Substitutions in a minibinder against a cyanovirin-N homolog

The target is the cyanovirin-N homolog from the truffle Tuber borchii, with this sequence: MSYADSSRNAVLTNGGRTLRAECRNADGNWVTSELDLDTCIGNPNGFLGWGMQNFSHSSEDIKLEEGGRKLTCRPKTVDGGFRERQGIDLNRIQNVNGRLVFQ

The binder has 65 residues and starts as: SSSSYKDVKELVEYFIGKGIPPLTFYKNMKDSFATSEDAKRVHELVRKEYEKQHGGPKAAEDRIQ

Computed backbone of the complex, before any changes:
């Protein structure tokens, strides 16, 4: 379960660091909301992880896949090379009354 | 789709070197594996390596700090 169950038109902006979607609020209206993924996703040595920061600073080719349910990119390792495409399922991003939140 | 054994070992070593407890590792990383089975297996590897460095199963449990 994620924000995507009650949201539409999900895209990435700002070079891939920002998630934008139209989220259905408690009143049934569609509200545009944004979440800066650099506040909640990091790059632990060429992987993606929750509860960390700034994944976009060391990642290339950031994409949204699976209808908005998965974020993928090519993250840099501590040794300076890029790992092949990695992903993170956006299961910890929820739509709370029309707002995208990391929980 | 999942990382190779060498890549997984590097990830485990990264988290262990940061002193991150195994349950925090799992919470932060489970969505980054292709299947829940892969996530659980890597979690178990992290738990075992944490125990080896910190003196057994009880030391590897996440504790309220």
């Amino acid at each position: 379960m994620s924000y995507a169950d009650s949201s539409r038109n999900a895209v990435l902006t700002n070079g891939g660091r920002t998630l934008r979607a139209e989220c259905r609020n408690a009143d049934g209206n569609w509200v545009t909301s944004e979440l800066d993924l650099d506040t909640c996703i990091g790059n632990p040595n060429g992987f993606l992880g929750w509860g960390m920061q700034n994944f976009s600073h060391s990642s290339e080719d950031i994409k949204l896949e699976e209808g908005g349910r998965k974020l993928t990119c090519r993250p840099k390792t501590v040794d300076g090379g890029f790992r092949e495409r990695q992903g993170i399922d956006l299961n910890r991003i929820q739509n709370v009354n029309g707002r995208l939140v990391f929980q | 789709s999942s990382s190779s054994y060498k890549d997984v070992k590097e990830l485990v070593e990264y988290f262990i070197g940061k002193g991150i407890p195994p349950l925090t590792f799992y919470k932060n990383m489970k969505d980054s594996f292709a299947t829940s089975e892969d996530a659980k297996r890597v979690h178990e590897l992290v738990r075992k390596e944490y125990e080896k460095q910190h003196g057994g199963p009880k030391a590897a449990e996440d504790r309220i700090q």

The target site lies mostly in loops, including Pro44, Asn45, Phe47 through Trp50, Met52, Arg83, Asn91 and Arg92, with Gln86 and Asp89 on a strand. All structures and binding effects described here are computed, not measured in a laboratory. Each mutant is made from, and compared with, the current lead, initially the starting design.

What happens with Asp7 to Glu and Met29 to His? In the binder's first helix, Asp7 forms a salt bridge with target Arg83; in its second, Met29 rests against target Pro44, Leu48 and Gly49.

Prediction: The mutant ranks far lower. The binder sits differently, with Glu7 hydrogen bonding to the backbone of target Asn43 and His29 lacking a stable partner. In this background, losing the methionine's packing may let the binder shift.

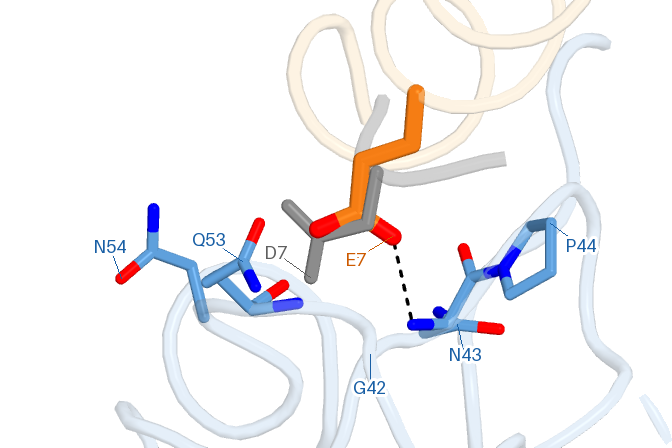
Asp7 to Glu near target Asn43 and Pro44, with the old binder overlaid on the new pose (old side chain gray, new orange, target residues blue). Only one of the repeated predictions is pictured each time, with dashes for its possible hydrogen bonds; the text goes by what most predictions agree on, which may be fewer bonds.

What if Asp7 to Glu, beside target Arg83, comes with Glu37 to Ala instead? Binder Glu37, in helix 3, has no lasting target contact.

Prediction: Predicted binding is essentially unchanged, and neither substitution is kept. Glu7 preserves the salt bridge and also reaches target Phe47. Its apparent harmlessness points toward His29 in the previous loss.

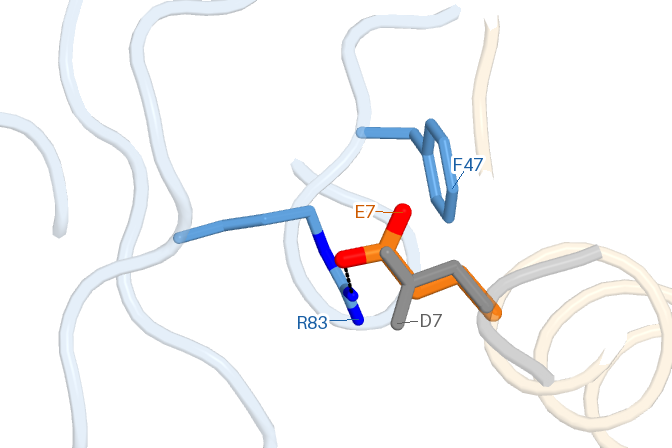
Asp7 to Glu beside target Phe47 and Arg83.

How does Asp7 to Glu fare with Leu11 to Met and Glu51 to Ile? Asp7 pairs with target Arg83, and Leu11, a turn along helix 1, touches target Pro44 and Phe47. Glu51 lies off the interface in helix 3.

Prediction: This mutant ranks far higher and becomes the current lead, carrying all three substitutions forward. Glu7 and Met11 both touch target Phe47, and Glu7 hydrogen bonds to target Gln86 despite nearing the target's negative Glu84. Flexible methionine may suit the aromatic ring, but its contribution is not isolated.

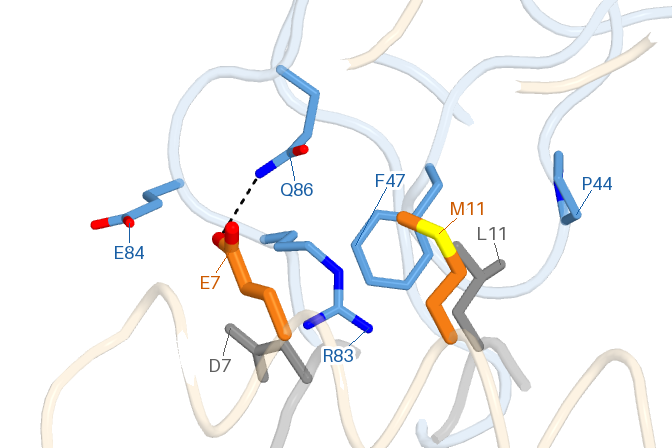
Asp7 to Glu and Leu11 to Met, with target Pro44, Phe47, Arg83, Glu84 and Gln86.

What about Met11 to Trp with Met29 to Gln? Met11 covers target Phe47, and Met29 meets target Pro44 and Leu48.

Prediction: Predicted binding is greatly reduced, and the binder cannot be placed reliably. Tryptophan may be too bulky, or glutamine too polar, for this hydrophobic patch.

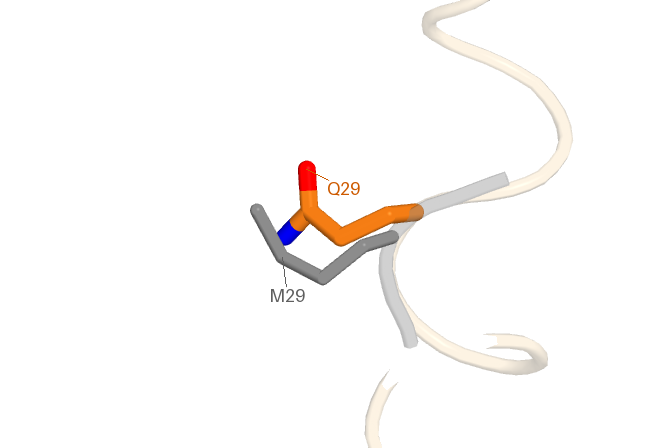
Met29 to Gln, with the old binder overlaid on the new pose and no target residue close enough to draw.

What follows from Glu7 to Ile, Tyr14 to Leu and Ser32 to Ile? Glu7 contacts target Phe47 and Gln86, Tyr14 in helix 1 lies against target Pro44 and Asn45, and Ser32 in helix 2 hydrogen bonds to the backbone of target Leu48.

Prediction: The design ranks much lower, with no dependable pose. All three side chains lose their hydrogen bonding groups, a plausible cost.

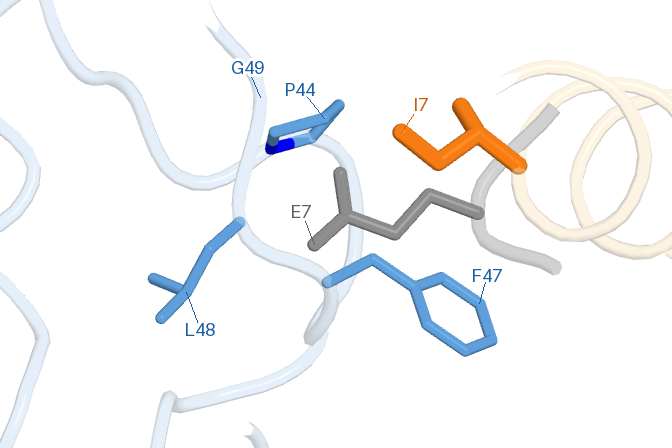
Glu7 to Ile near target Pro44, Phe47 and Leu48, with the old binder overlaid on the new pose.

How do two charge reversals, Glu7 to Arg and Asp31 to Lys, compare? Glu7 sits near target Glu84 and bonds to target Gln86. Asp31, in helix 2, hydrogen bonds to target Trp50 and Asn91 and pairs backbones with target Asp89.

Prediction: They rank far lower, leaving the binding geometry uncertain. Lysine cannot accept hydrogen bonds as aspartate does, and both new positive charges may be unwelcome at a site bearing arginines.

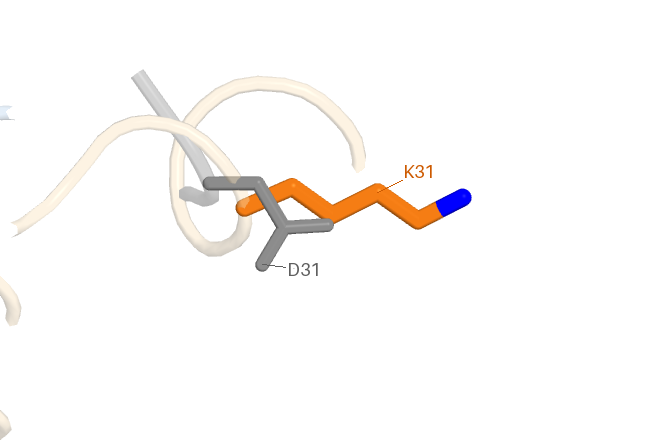
Asp31 to Lys, with the old binder overlaid on the new pose and no target residue within drawing range.

What do Glu7 to Tyr and Ser32 to Ile do together? Glu7 engages target Phe47 and Gln86, and Ser32 the backbone of target Leu48.

Prediction: Predicted binding is sharply reduced, and no trustworthy pose emerges. Branched isoleucine may crowd the backbone that serine bonds to, though Tyr7 could also be responsible.

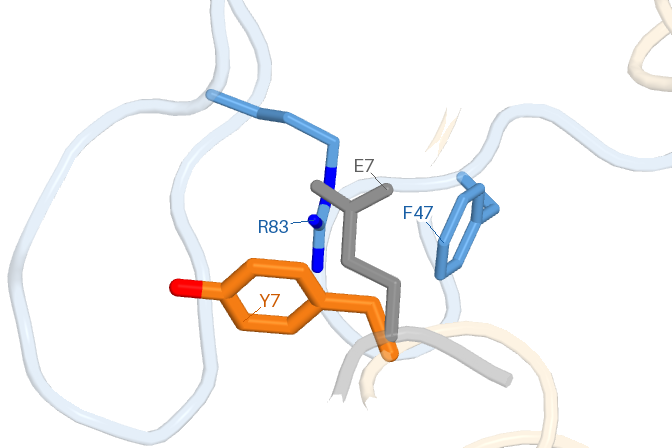
Glu7 to Tyr near target Phe47 and Arg83, with the old binder overlaid on the new pose.

And Met29 to Leu with Lys58 to Glu? Met29 touches target Pro44 and Leu48, while Lys58, in helix 4, has no regular target partner.

Prediction: The pair ranks far lower, with the binder's placement unresolved. Position 29 is the likelier cause, suggesting that shape matters there beyond hydrophobicity, but the charge reversal is not ruled out.

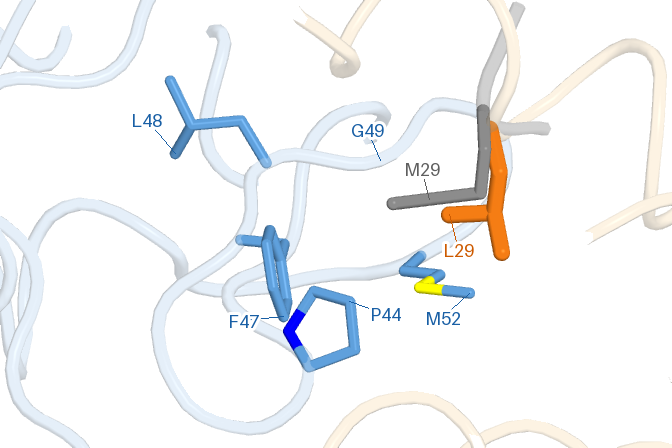
Met29 to Leu among target Pro44, Phe47, Leu48, Gly49 and Met52.

What comes of Met11 to Val, Lys27 to Tyr and Asn28 to Leu? Met11 touches target Phe47. In helix 2, Lys27 lies against the like-charged target Arg92, and Asn28 rests on target Trp50 and hydrogen bonds to its backbone.

Prediction: A large reduction in predicted binding follows, without a reliable pose. Valine may fall short of target Phe47, and leucine lacks asparagine's hydrogen bonding amide.

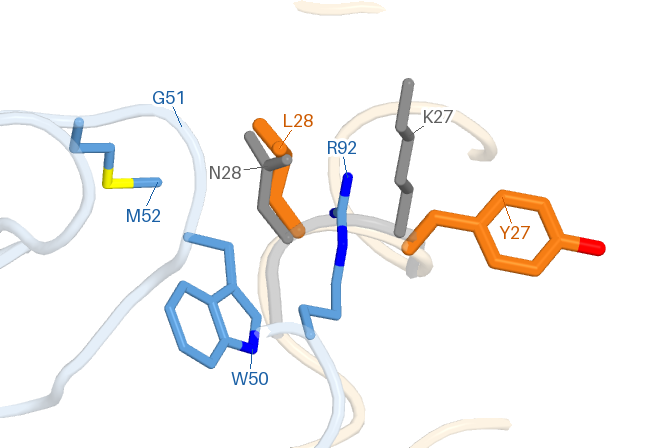
Asn28 to Leu and Lys27 to Tyr, with target Trp50, Met52 and Arg92.

What if Asn28 to Leu accompanies Ser32 to Trp? The original residues bond to the target backbone at Trp50 and Leu48, respectively.

Prediction: This mutant ranks far lower, and its docking is uncertain. Larger side chains probably keep helix 2 from approaching the target backbone.

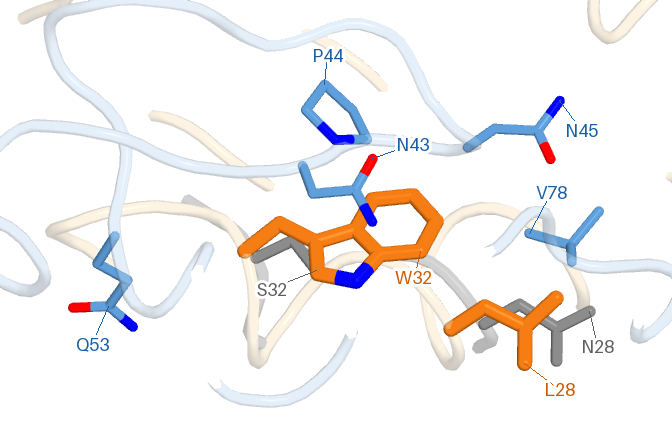
Ser32 to Trp and Asn28 to Leu near target Asn43, Pro44 and Asn45, with the old binder overlaid on the new pose.

What is the effect of Ile16 to Val in helix 1 and Ile64 to Leu in helix 4? Neither isoleucine consistently touches the target.

Prediction: Predicted binding is improved, and both substitutions join the current lead. The new residues also stay off the interface, so contacts do not explain the gain.

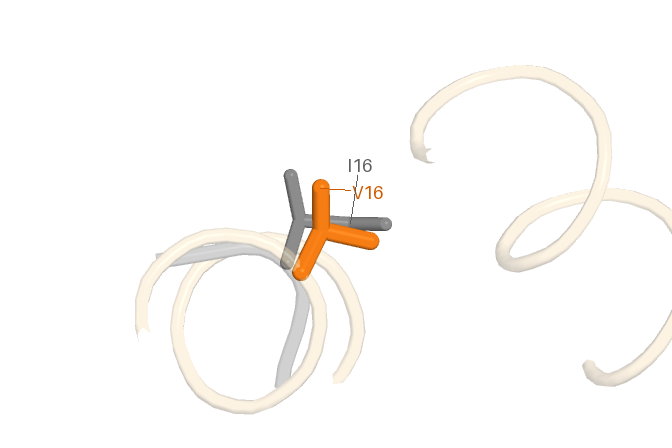
Ile16 to Val, with no target residue near enough to show.

Where do Met11 to Ser and Tyr14 to Ile leave the design? Met11 meets target Phe47, and Tyr14 target Pro44 and Asn45.

Prediction: It ranks much lower and has no well-defined pose. The smaller side chains likely leave helix 1 covering too little of this target loop.

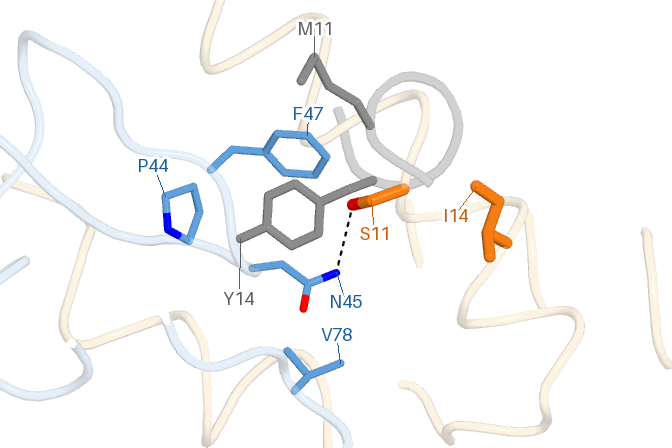
Met11 to Ser and Tyr14 to Ile, with target Pro44, Asn45, Phe47 and Val78.

How about Ser1 to Gln, Met29 to Tyr and Lys58 to Ala? Of these, only Met29 has steady partners, target Pro44 and Leu48.

Prediction: The ranking is about level, so the current lead stays. Tyr29 bonds to the backbone of target Phe47 and touches the target from Phe47 through Gly49 and at Met52. Gln1 hydrogen bonds to target Arg85, Gln86 and Gly87. An aromatic ring seems to fit at position 29, though losses elsewhere, such as binder Phe15 leaving target Met52, may offset the gains.

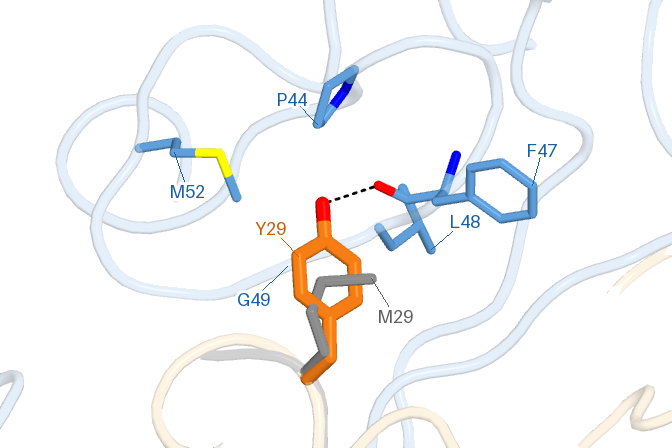
Met29 to Tyr among target Pro44, Phe47, Leu48, Gly49 and Met52.

What if Ser1 to Gln comes with Met11 to Thr and Phe15 to Met? Ser1 is free of the target, Met11 touches target Phe47, and Phe15 in helix 1 touches target Pro44 and Met52.

Prediction: Predicted binding is greatly reduced. Thr11 still touches target Phe47 and bonds to target Asn45, and Met15 keeps phenylalanine's partners. However, binder Glu10 loses its salt bridge to target Arg83, and binder Tyr14 leaves target Pro44, suggesting that helix 1 sits less well.

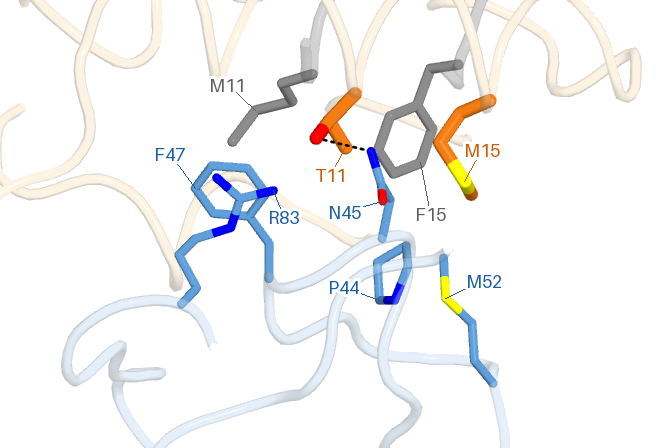
Met11 to Thr and Phe15 to Met, with target Pro44, Asn45, Phe47, Met52 and Arg83.

How do Lys27 to Arg, Ser36 to Pro and Glu61 to Leu fare? Lys27 lies against target Arg92; Ser36 in helix 3 and Glu61 in helix 4 lack stable target contacts.

Prediction: The mutant ranks lower. Arg27 only grazes target Arg92, Pro36 and Leu61 stay off the interface, and binder Glu7 replaces Glu10 in the salt bridge to target Arg83. Proline might disturb helix 3, but the cause is unclear.

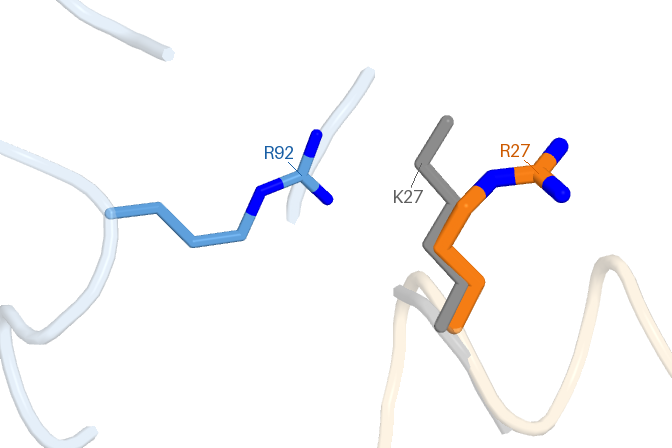
Lys27 to Arg beside target Arg92.

What happens with Ser3 to Lys and Met29 to His? Ser3, in the binder's opening loop, has no steady partner in the current lead, while Met29 touches target Pro44 and Leu48.

Prediction: Predicted binding is slightly improved, and both substitutions are kept. Lys3 hydrogen bonds to target Gln86. His29 nestles among target Pro44, Phe47, Gly49 and Met52 and bonds to the backbone of target Leu48. Either could help, and since His29 earlier accompanies a large loss, its fit probably depends on the surrounding sequence.

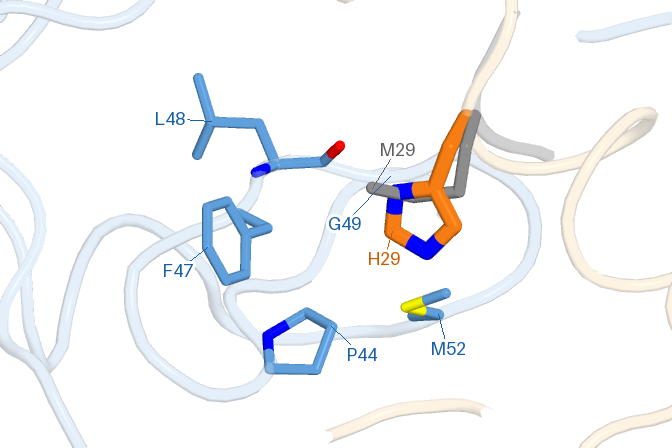
Met29 to His among target Pro44, Phe47, Leu48, Gly49 and Met52.

This mutant is the best overall, ranking far higher than the start with a confidently predicted interface. It carries Lys3, Glu7, Met11, Val16, His29, Ile51 and Leu64: SSKSYKEVKEMVEYFVGKGIPPLTFYKNHKDSFATSEDAKRVHELVRKEYIKQHGGPKAAEDRLQ

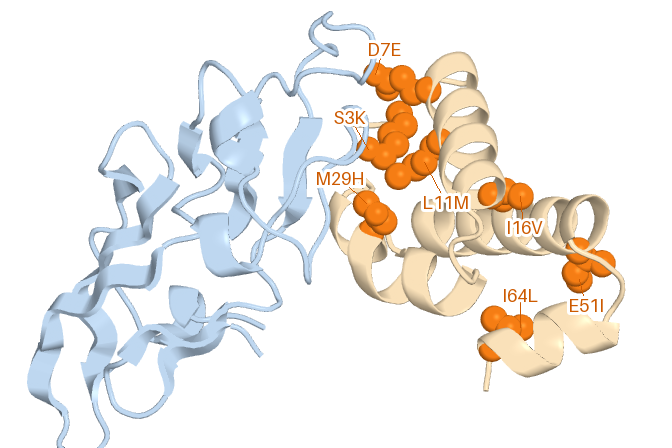
The final complex, with the target pale blue, the binder pale orange and side chains that differ from the start as orange spheres.

What does this target want from a binder? Since substitutions come in groups, preferences at single positions are inferences. On helix 1, the predictions favor flexible, hydrophobic Met11 and aromatic Tyr14 and Phe15 over target Pro44, Asn45 and Phe47, with glutamates at 7 and 10 facing target Gln86 and Arg83. On helix 2, they favor small hydrogen bonding residues, Asn28 and Asp31, around target Trp50, and methionine or, in a suitable background, histidine or tyrosine at 29. Binder position 32 seems best kept small, although its serine has no steady contact in the final complex.

The predictions disfavor combinations with short or very bulky residues at binder position 11, aliphatic ones at 14, leucine at 28, leucine or glutamine at 29, lysine at 31, or large hydrophobic side chains at 32.